The nanobody covers a largely loop-built surface on the Fe2OG dioxygenase domain of prolyl 4-hydroxylase 5 from Arabidopsis thaliana, where exposed prolines lie among charged side chains. Every structure and binding effect described here is a computed prediction, not a measurement.

Target sequence: NGEGLQVLHYQVGQKYEPHYDYFLDEFNTKNGGQRIATVLMYLSDVDDGGETVFPAARGNISAVPWWNELSKCGKEGLSVLPKKRDALLFWNMRPDASLDPSSLHGGCPVVKGNKWSSTKWFHV

Starting nanobody: QLQLVESGGGLVQAGGSMRLSCAASGTGRPFYNGWHRQAPGKQRELVAKIIVGFTSYDDSVKGRFTISRDNTKNTVYLQMNSLKVEDTAVYYCAATVLEGTIKRYWGQGTQVTVSS

The two are predicted to dock like this:
């Protein structure tokens, strides 16, 4: 079970500050259950920027194969390029049902092009 | 363990400028850095934060304060311009690291006193 599908459009200069999809407000949790997982679908290629960045993710952020394609923002954390028809799945919840802090994510500013994406949240 | 050391505080006249520094040492890579302040008898409040280049400011300091991070020096700065007496407080830097769990570290604070 999940929420309805959302479609978002980002023009040059637009961004999305790092956040959790996990509801931190108890009232939202009671209103449909907690968001256990997110699927982010990229509906367009973006010429520069617009990466999905995970600031809290551990590991060598420069080891991704697409390092040289990343914008300045995208190089500051573990990043995924917005490629048309790609989907990104991530868990918002740990096995003990608490917030997974590694799921903190944001949208880097679009530097060139247009970013179209669609998001689906799955609930428990 | 991450250790945070603030510097740069002191006495400054209203309208003046001051730069605070927060040097980090030890293990862990912070994904969040922030500056908080606490005036006597008041609660500690967030002044500015930075997460991988995304910055955010309390309305009372927006346009006057700038947070920045120098990754090569592992140091976070708070540039404070057009200082007001109401900015008088102890300023604390904070950093958050994910090491299995979220761990937040605080400096010991540096006093900023703005005189009229």
């Amino acid at each position: 079970n999940g929420e309805g599908l959302q479609v978002l459009h980002y023009q040059v200069g637009q961004k999305y500050e790092p956040h959790y999809d996990y509801f931190l407000d108890e009232f939202n949790t009671k209103n449909g259950g907690q968001r256990i997982a997110t699927v982010l679908m990229y509906l367009s290629d973006v010429d520069d920027g617009g990466e999905t960045v995970f600031p809290a993710a551990r590991g060598n952020i420069s080891a991704v194969p697409w390092w040289n394609e990343l914008s300045k923002c995208g190089k500051e954390g573990l990043s995924v390029l917005p490629k048309k028809r790609d989907a990104l799945l991530f868990w918002n919840m740990r096995p003990d049902a608490s917030l997974d802090p590694s799921s903190l994510h944001g949208g880097c500013p679009v530097v060139k092009g247009n970013k179209w994406s669609s998001t689906k949240w799955f609930h428990v | 363990q991450l250790q945070l050391v603030e510097s740069g505080g002191g006495l400054v006249q209203a309208g003046g400028s001051m730069r605070l520094s927060c040097a980090a040492s030890g293990t862990g890579r912070p994904f969040y850095n922030g500056w908080h302040r606490q005036a006597p008898g008041k609660q500690r409040e967030l002044v500015a934060k930075i997460i991988v280049g995304f910055t955010s400011y309390d309305d009372s300091v927006k346009g006057r304060f700038t947070i920045s991070r120098d990754n090569t020096k592992n140091t976070v700065y708070l540039q404070m311009n057009s200082l007001k007496v109401e900015d008088t407080a102890v300023y604390y830097c904070a950093a958050t690291v994910l090491e299995g769990t979220i761990k937040r570290y605080w400096g010991q604070g540096t006093q900023v006193t703005v005189s009229s």

Numbering runs sequentially along each chain, without an antibody scheme. At the start, CDR1 lies against target Pro55, Ala56 and Leu104. CDR2 reaches from the target loop around Pro18 across to Glu76, and CDR3 meets target Arg94, Pro101 and Ser102. Each round edits the best design so far, called the parent.

## Round 1: F54I

Binder Phe54, in CDR2, rests against target Lys15, Glu17, Pro18 and Cys73. With F54I applied, binding is predicted to be reduced, and the parent stays. The variant cannot be placed reliably on the target. Isoleucine is still hydrophobic, but it probably cannot replace a flat ring lying along this loop.

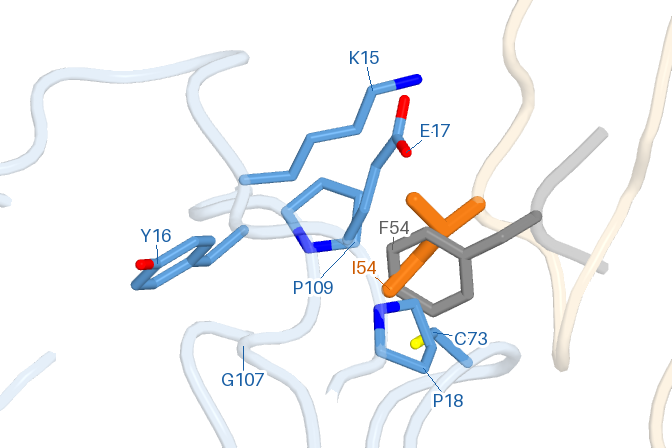
F54I, with the old side chain in gray, the new one in orange and target residues, including Lys15, Glu17, Pro18 and Cys73, in blue. Dashes in these pictures mark polar contacts in a single prediction; only those that persist from model to model count as bonds in the text.

## Round 2: I51L

Binder Ile51, also in CDR2, touches target Pro18 and Pro55. For predicted binding, I51L is detrimental, so isoleucine is kept. No dependable binding geometry emerges. Leucine has the same volume but branches one carbon farther out, which suggests that shape matters against these prolines.

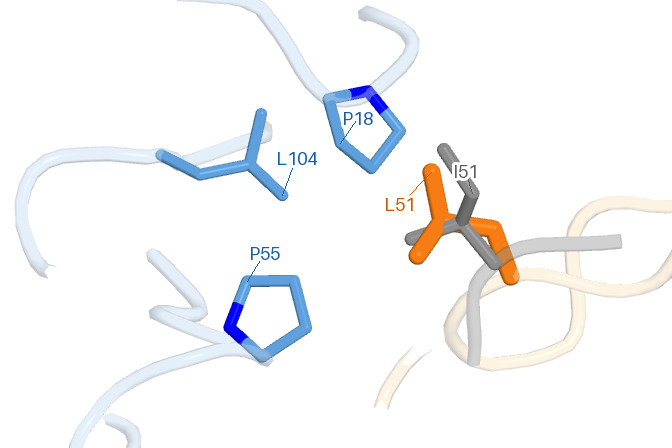
I51L beside target Pro18, Pro55 and Leu104.

## Round 3: G53I

Binder Gly53 in CDR2 only grazes target Glu76. The computed binding outcome for G53I, compared with the parent, is a gain, and the edit is carried forward.

Ile53 settles against target Cys73 and Pro109, plausibly covering nonpolar surface that glycine leaves open. Its neighbour Phe54 gives up target Cys73 and picks up Tyr16. Binder Val52 now reaches target Val53, and binder Arg29 reaches target Ile61, so a broader reseating may contribute.

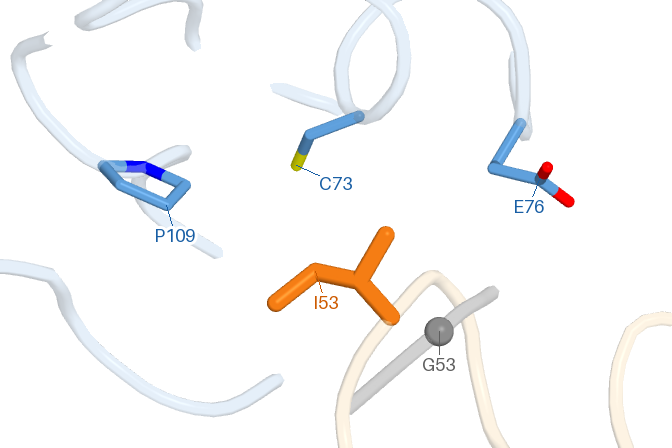
G53I with target Cys73, Glu76 and Pro109.

## Round 4: F31Y/F54T

Binder Phe31 in CDR1 sits on target Pro55, Ala56 and Leu104, while binder Phe54 lines the target stretch from Lys15 to Pro18. Swapped into the parent, F31Y/F54T severely impairs modelled binding, and both edits are dropped. The bound arrangement becomes uncertain. Adding a hydroxyl at a nonpolar site and removing a ring could each be costly, but this round cannot separate them.

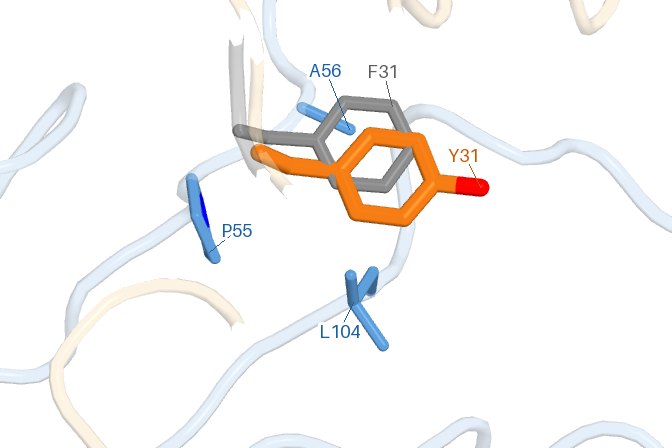
F31Y, with the variant laid onto the parent's pose, near target Pro55, Ala56 and Leu104.

## Round 5: F31S

F31S puts a small polar side chain where the binder's ring meets target Pro55, Ala56 and Leu104. In predicted binding against the parent, the advantage goes to the parent by a wide margin. The variant has no trustworthy placement, and serine is probably too short and too polar to cover this patch.

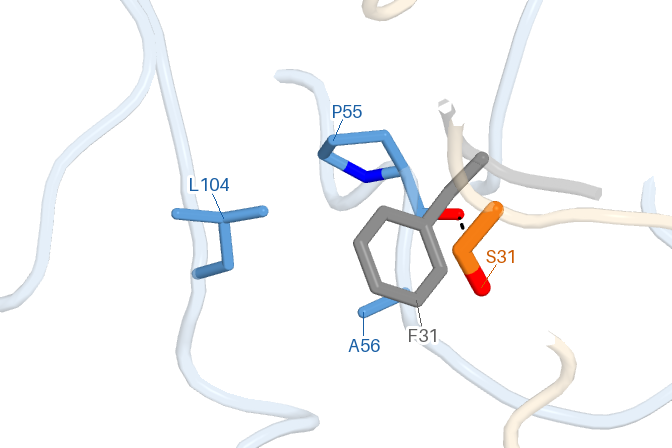
F31S facing target Pro55, Ala56 and Leu104.

## Round 6: R29W

Binder Arg29 in CDR1 hydrogen-bonds to the backbone of target Pro55 and Ala57 and leans on Ile61. With R29W applied, binding is expected to fall sharply, so arginine stays. The model leaves the new contacts unresolved. A rigid indole presumably cannot reproduce the way arginine's flexible chain delivers hydrogen-bond donors to backbone carbonyls.

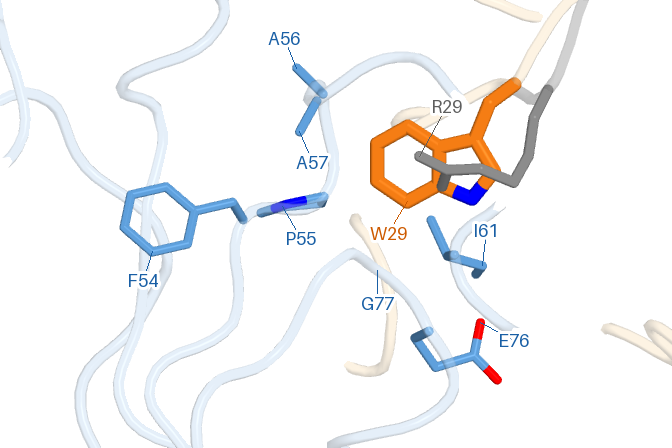
R29W overlaid on the parent's pose, with target residues including Pro55, Ala57 and Ile61.

## Round 7: T101E

Binder Thr101 in CDR3 makes no lasting contact with the target. For predicted binding, T101E is beneficial, and the variant becomes the parent. Glu101 just brushes target Arg94. So light a contact explains little by itself, although attraction between the opposite charges is a reasonable guess.

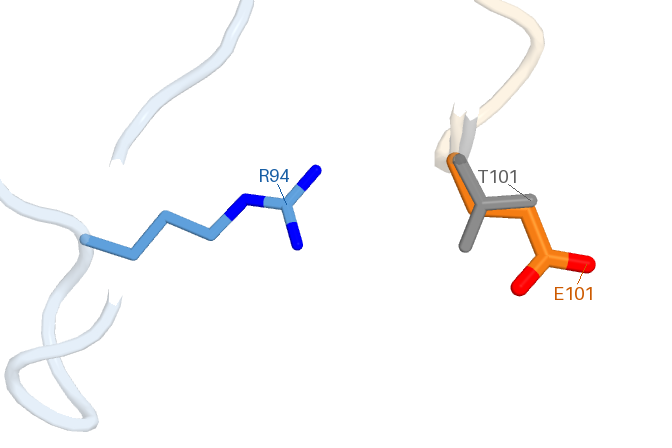
T101E and target Arg94.

## Round 8: F31L

F31L trades the binder's aromatic ring on target Pro55, Ala56 and Leu104 for a branched aliphatic group. Relative to the parent, the computed binding outcome is a large loss, and Phe31 remains. No well-defined complex results. Hydrophobicity alone seems insufficient here, and the patch probably needs the ring's breadth and flatness.

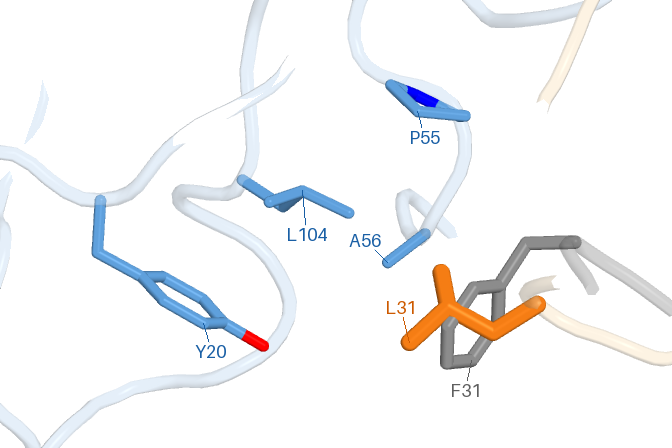
F31L among target Tyr20, Pro55, Ala56 and Leu104.

## Round 9: L98W

Binder Leu98 in CDR3 contacts target Ala56, Pro101 and Ser102. Introduced into the parent, L98W greatly weakens predicted binding and is set aside. Where this variant would sit is unclear. Tryptophan's fused rings may be too wide for the space between these target segments.

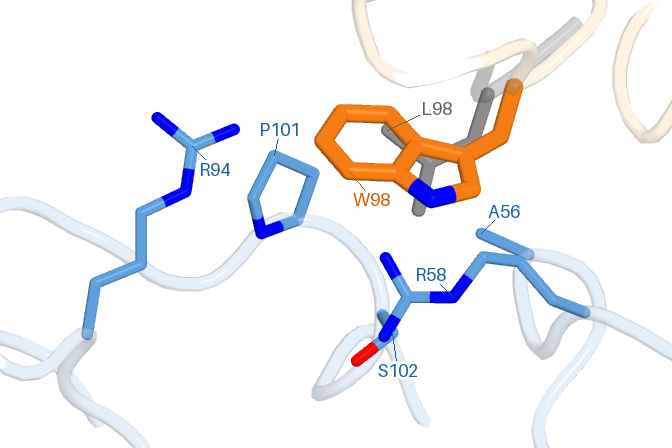
L98W with target Ala56, Arg58, Arg94, Pro101 and Ser102.

## Round 10: V52Y/I102W

Binder Val52 in CDR2 lies against target Pro55, Cys73 and Glu76, and binder Ile102 in CDR3 against target Pro101. Setting V52Y/I102W against the parent, modelled binding strongly favors the parent, which is retained. The variant finds no convincing fit. Both edits replace compact side chains with large aromatics, so crowding is plausible at either site.

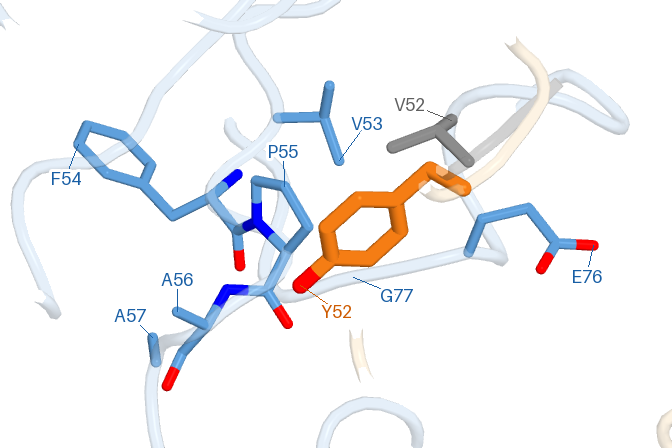
V52Y, with the variant superposed on the parent's pose, near target residues including Val53, Pro55 and Glu76.

## Round 11: V52W

This time binder Val52 changes alone, at its contact with target Pro55, Cys73 and Glu76. With V52W in place, binding is predicted to be much reduced, and valine stays. The new contacts cannot be read with confidence. The site probably lacks room for a large ring, which would fit the previous round, though the effect of I102W remains unknown.

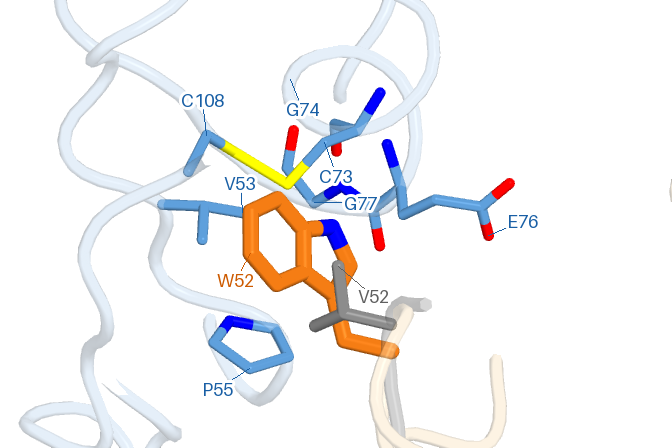
V52W laid onto the parent's pose, with target residues including Pro55, Cys73 and Glu76.

## Round 12: F31Y

On its own, F31Y adds just a hydroxyl to the binder ring resting on target Pro55, Ala56 and Leu104. For computed binding, the edit is strongly detrimental, and the parent stands. Again there is no reliable bound structure. The hydroxyl may clash or become buried without a partner. This edit could account for the loss in round 4, although that does not clear F54T.

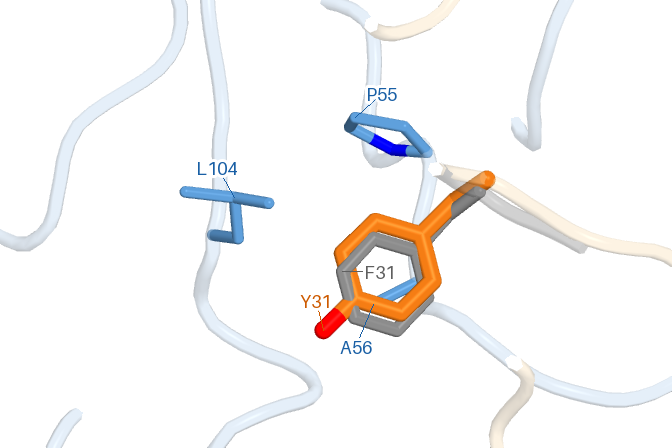
F31Y alone, overlaid on the parent's pose beside target Pro55, Ala56 and Leu104.

## Round 13: R29K

R29K keeps the positive charge of binder Arg29, which touches target Ile61 and bonds to the backbone of Pro55 and Ala57. The predicted binding outcome against the parent is a loss, so the edit is dropped. Lys29 holds no persistent contact with the target. Charge is apparently not enough, and the reach and hydrogen-bonding geometry of the guanidinium group likely matter.

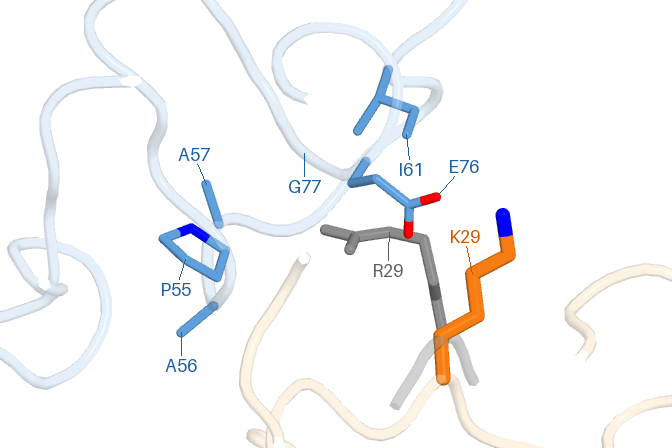
R29K near target residues including Pro55, Ala57 and Ile61.

## Round 14: G100Q

Binder Gly100 in CDR3 hydrogen-bonds through its backbone to target Arg94. Swapped into the parent, G100Q boosts predicted binding and is carried forward.

Gln100 keeps that backbone bond. Nearby, binder Leu98 gains a contact with target Arg58, and binder Glu99 forms a backbone hydrogen bond to the same arginine. Since the new contacts belong to neighbours, replacing the flexible glycine may favor a loop shape that better meets the target.

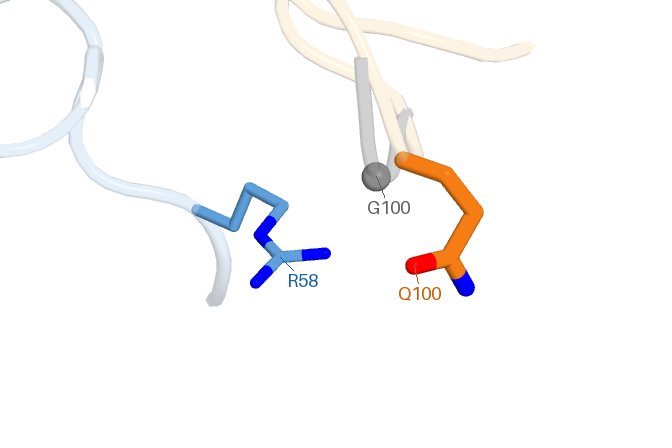
G100Q with target Arg58.

## Round 15: T96E/E99R

In CDR3, binder Thr96 has no stable target contact, while Glu99 has its backbone bond to target Arg58. For T96E/E99R versus the parent, the predicted binding advantage goes to the variant, and both edits are kept.

Glu96 also stays out of steady contact, Arg99 preserves the backbone bond, and binder Val52 loses touch with target Val53. These contacts do not explain the gain, and neither edit can be credited alone.

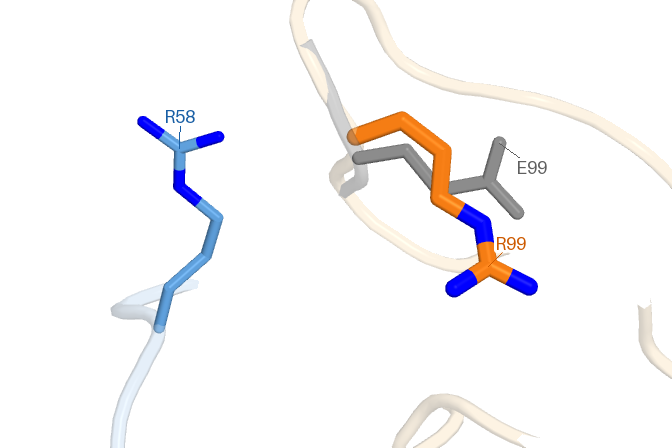
E99R beside target Arg58.

## Round 16: L98Y

Binder Leu98 now touches target Ala56, Arg58, Pro101 and Ser102. With L98Y applied, binding is expected to be roughly maintained, and the parent keeps its leucine. Tyr98 retains target Arg58, Pro101 and Ser102 but loses Ala56, while binder Val52 regains target Val53. A single ring seems to fit, suggesting that tryptophan's difficulty is its bulk or shape.

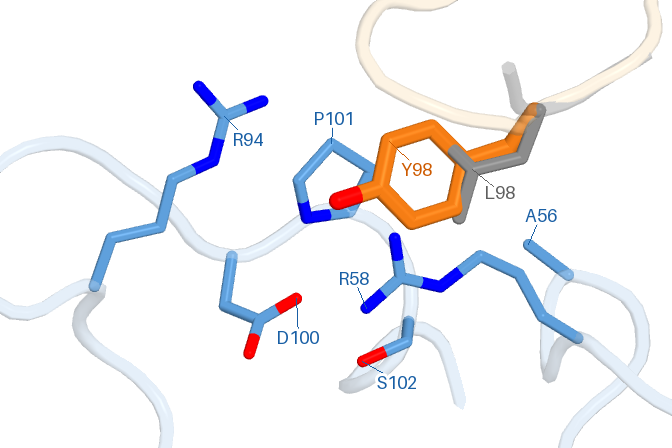
L98Y among target residues including Ala56, Arg58, Pro101 and Ser102.

## Round 17: F54H

F54H places a smaller, more polar ring where binder Phe54 runs along target Lys15, Tyr16, Glu17 and Pro18. For modelled binding, the edit is highly detrimental, and phenylalanine stays. The variant's position on the target is poorly determined. Together with F54I, this suggests that the site prefers a side chain that is both flat and nonpolar.

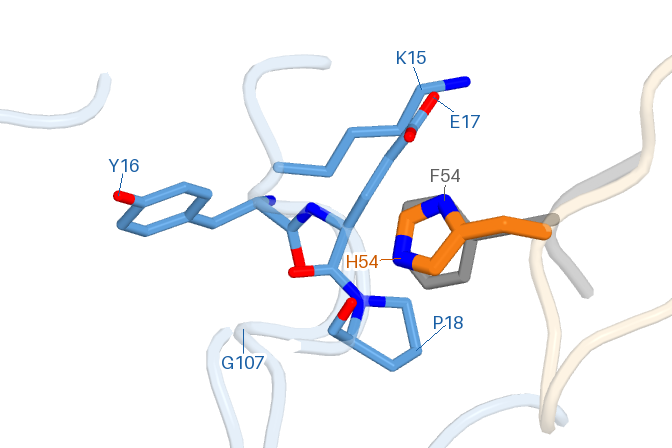
F54H superposed on the parent's pose, with target Lys15, Tyr16, Glu17, Pro18 and Gly107.

## The resulting design

The best design of the series carries G53I/T96E/E99R/G100Q/T101E. It ranks far above the start in predicted binding, and its interface is modelled with confidence.

Final nanobody: QLQLVESGGGLVQAGGSMRLSCAASGTGRPFYNGWHRQAPGKQRELVAKIIVIFTSYDDSVKGRFTISRDNTKNTVYLQMNSLKVEDTAVYYCAAEVLRQEIKRYWGQGTQVTVSS

In this complex, binder Glu101 forms a salt bridge with target Arg94. The nanobody framework also engages target Glu76, through a salt bridge from Arg69 and a hydrogen bond from Asn71, though no edit tests either residue.

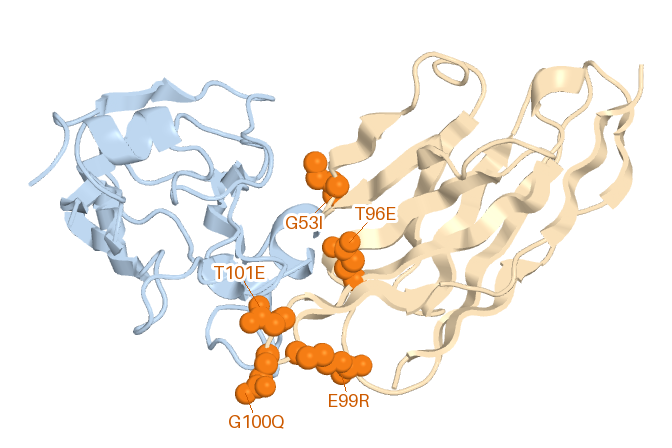
The whole final complex, with the target in pale blue, the binder in pale orange and side chains that differ from the start as orange spheres.

## What this target wants

The predictions favor closely fitted nonpolar side chains around target Pro18 and Pro55. On the binder, that means phenylalanine at 31 and 54, isoleucine at 51, a compact valine at 52, and isoleucine at 53 to reach target Cys73 and Pro109. Beside this core, they favor binder Arg29 for its hydrogen bonds to the target backbone.

In CDR3, leucine or tyrosine at binder position 98 serves against target Pro101 and Ser102, with binder Ile102 alongside. The models prefer glutamine over glycine at binder position 100, in a loop that makes backbone hydrogen bonds to target Arg58 and Arg94, and binder Glu101 to pair with the latter. Binder Glu96 and Arg99 are supported only as a pair.

The predictions argue against tryptophan at binder positions 29, 52 and 98. They also warn against assuming that a similar residue will do in CDR1 and CDR2, where I51L, R29K and especially F31Y all lower computed binding.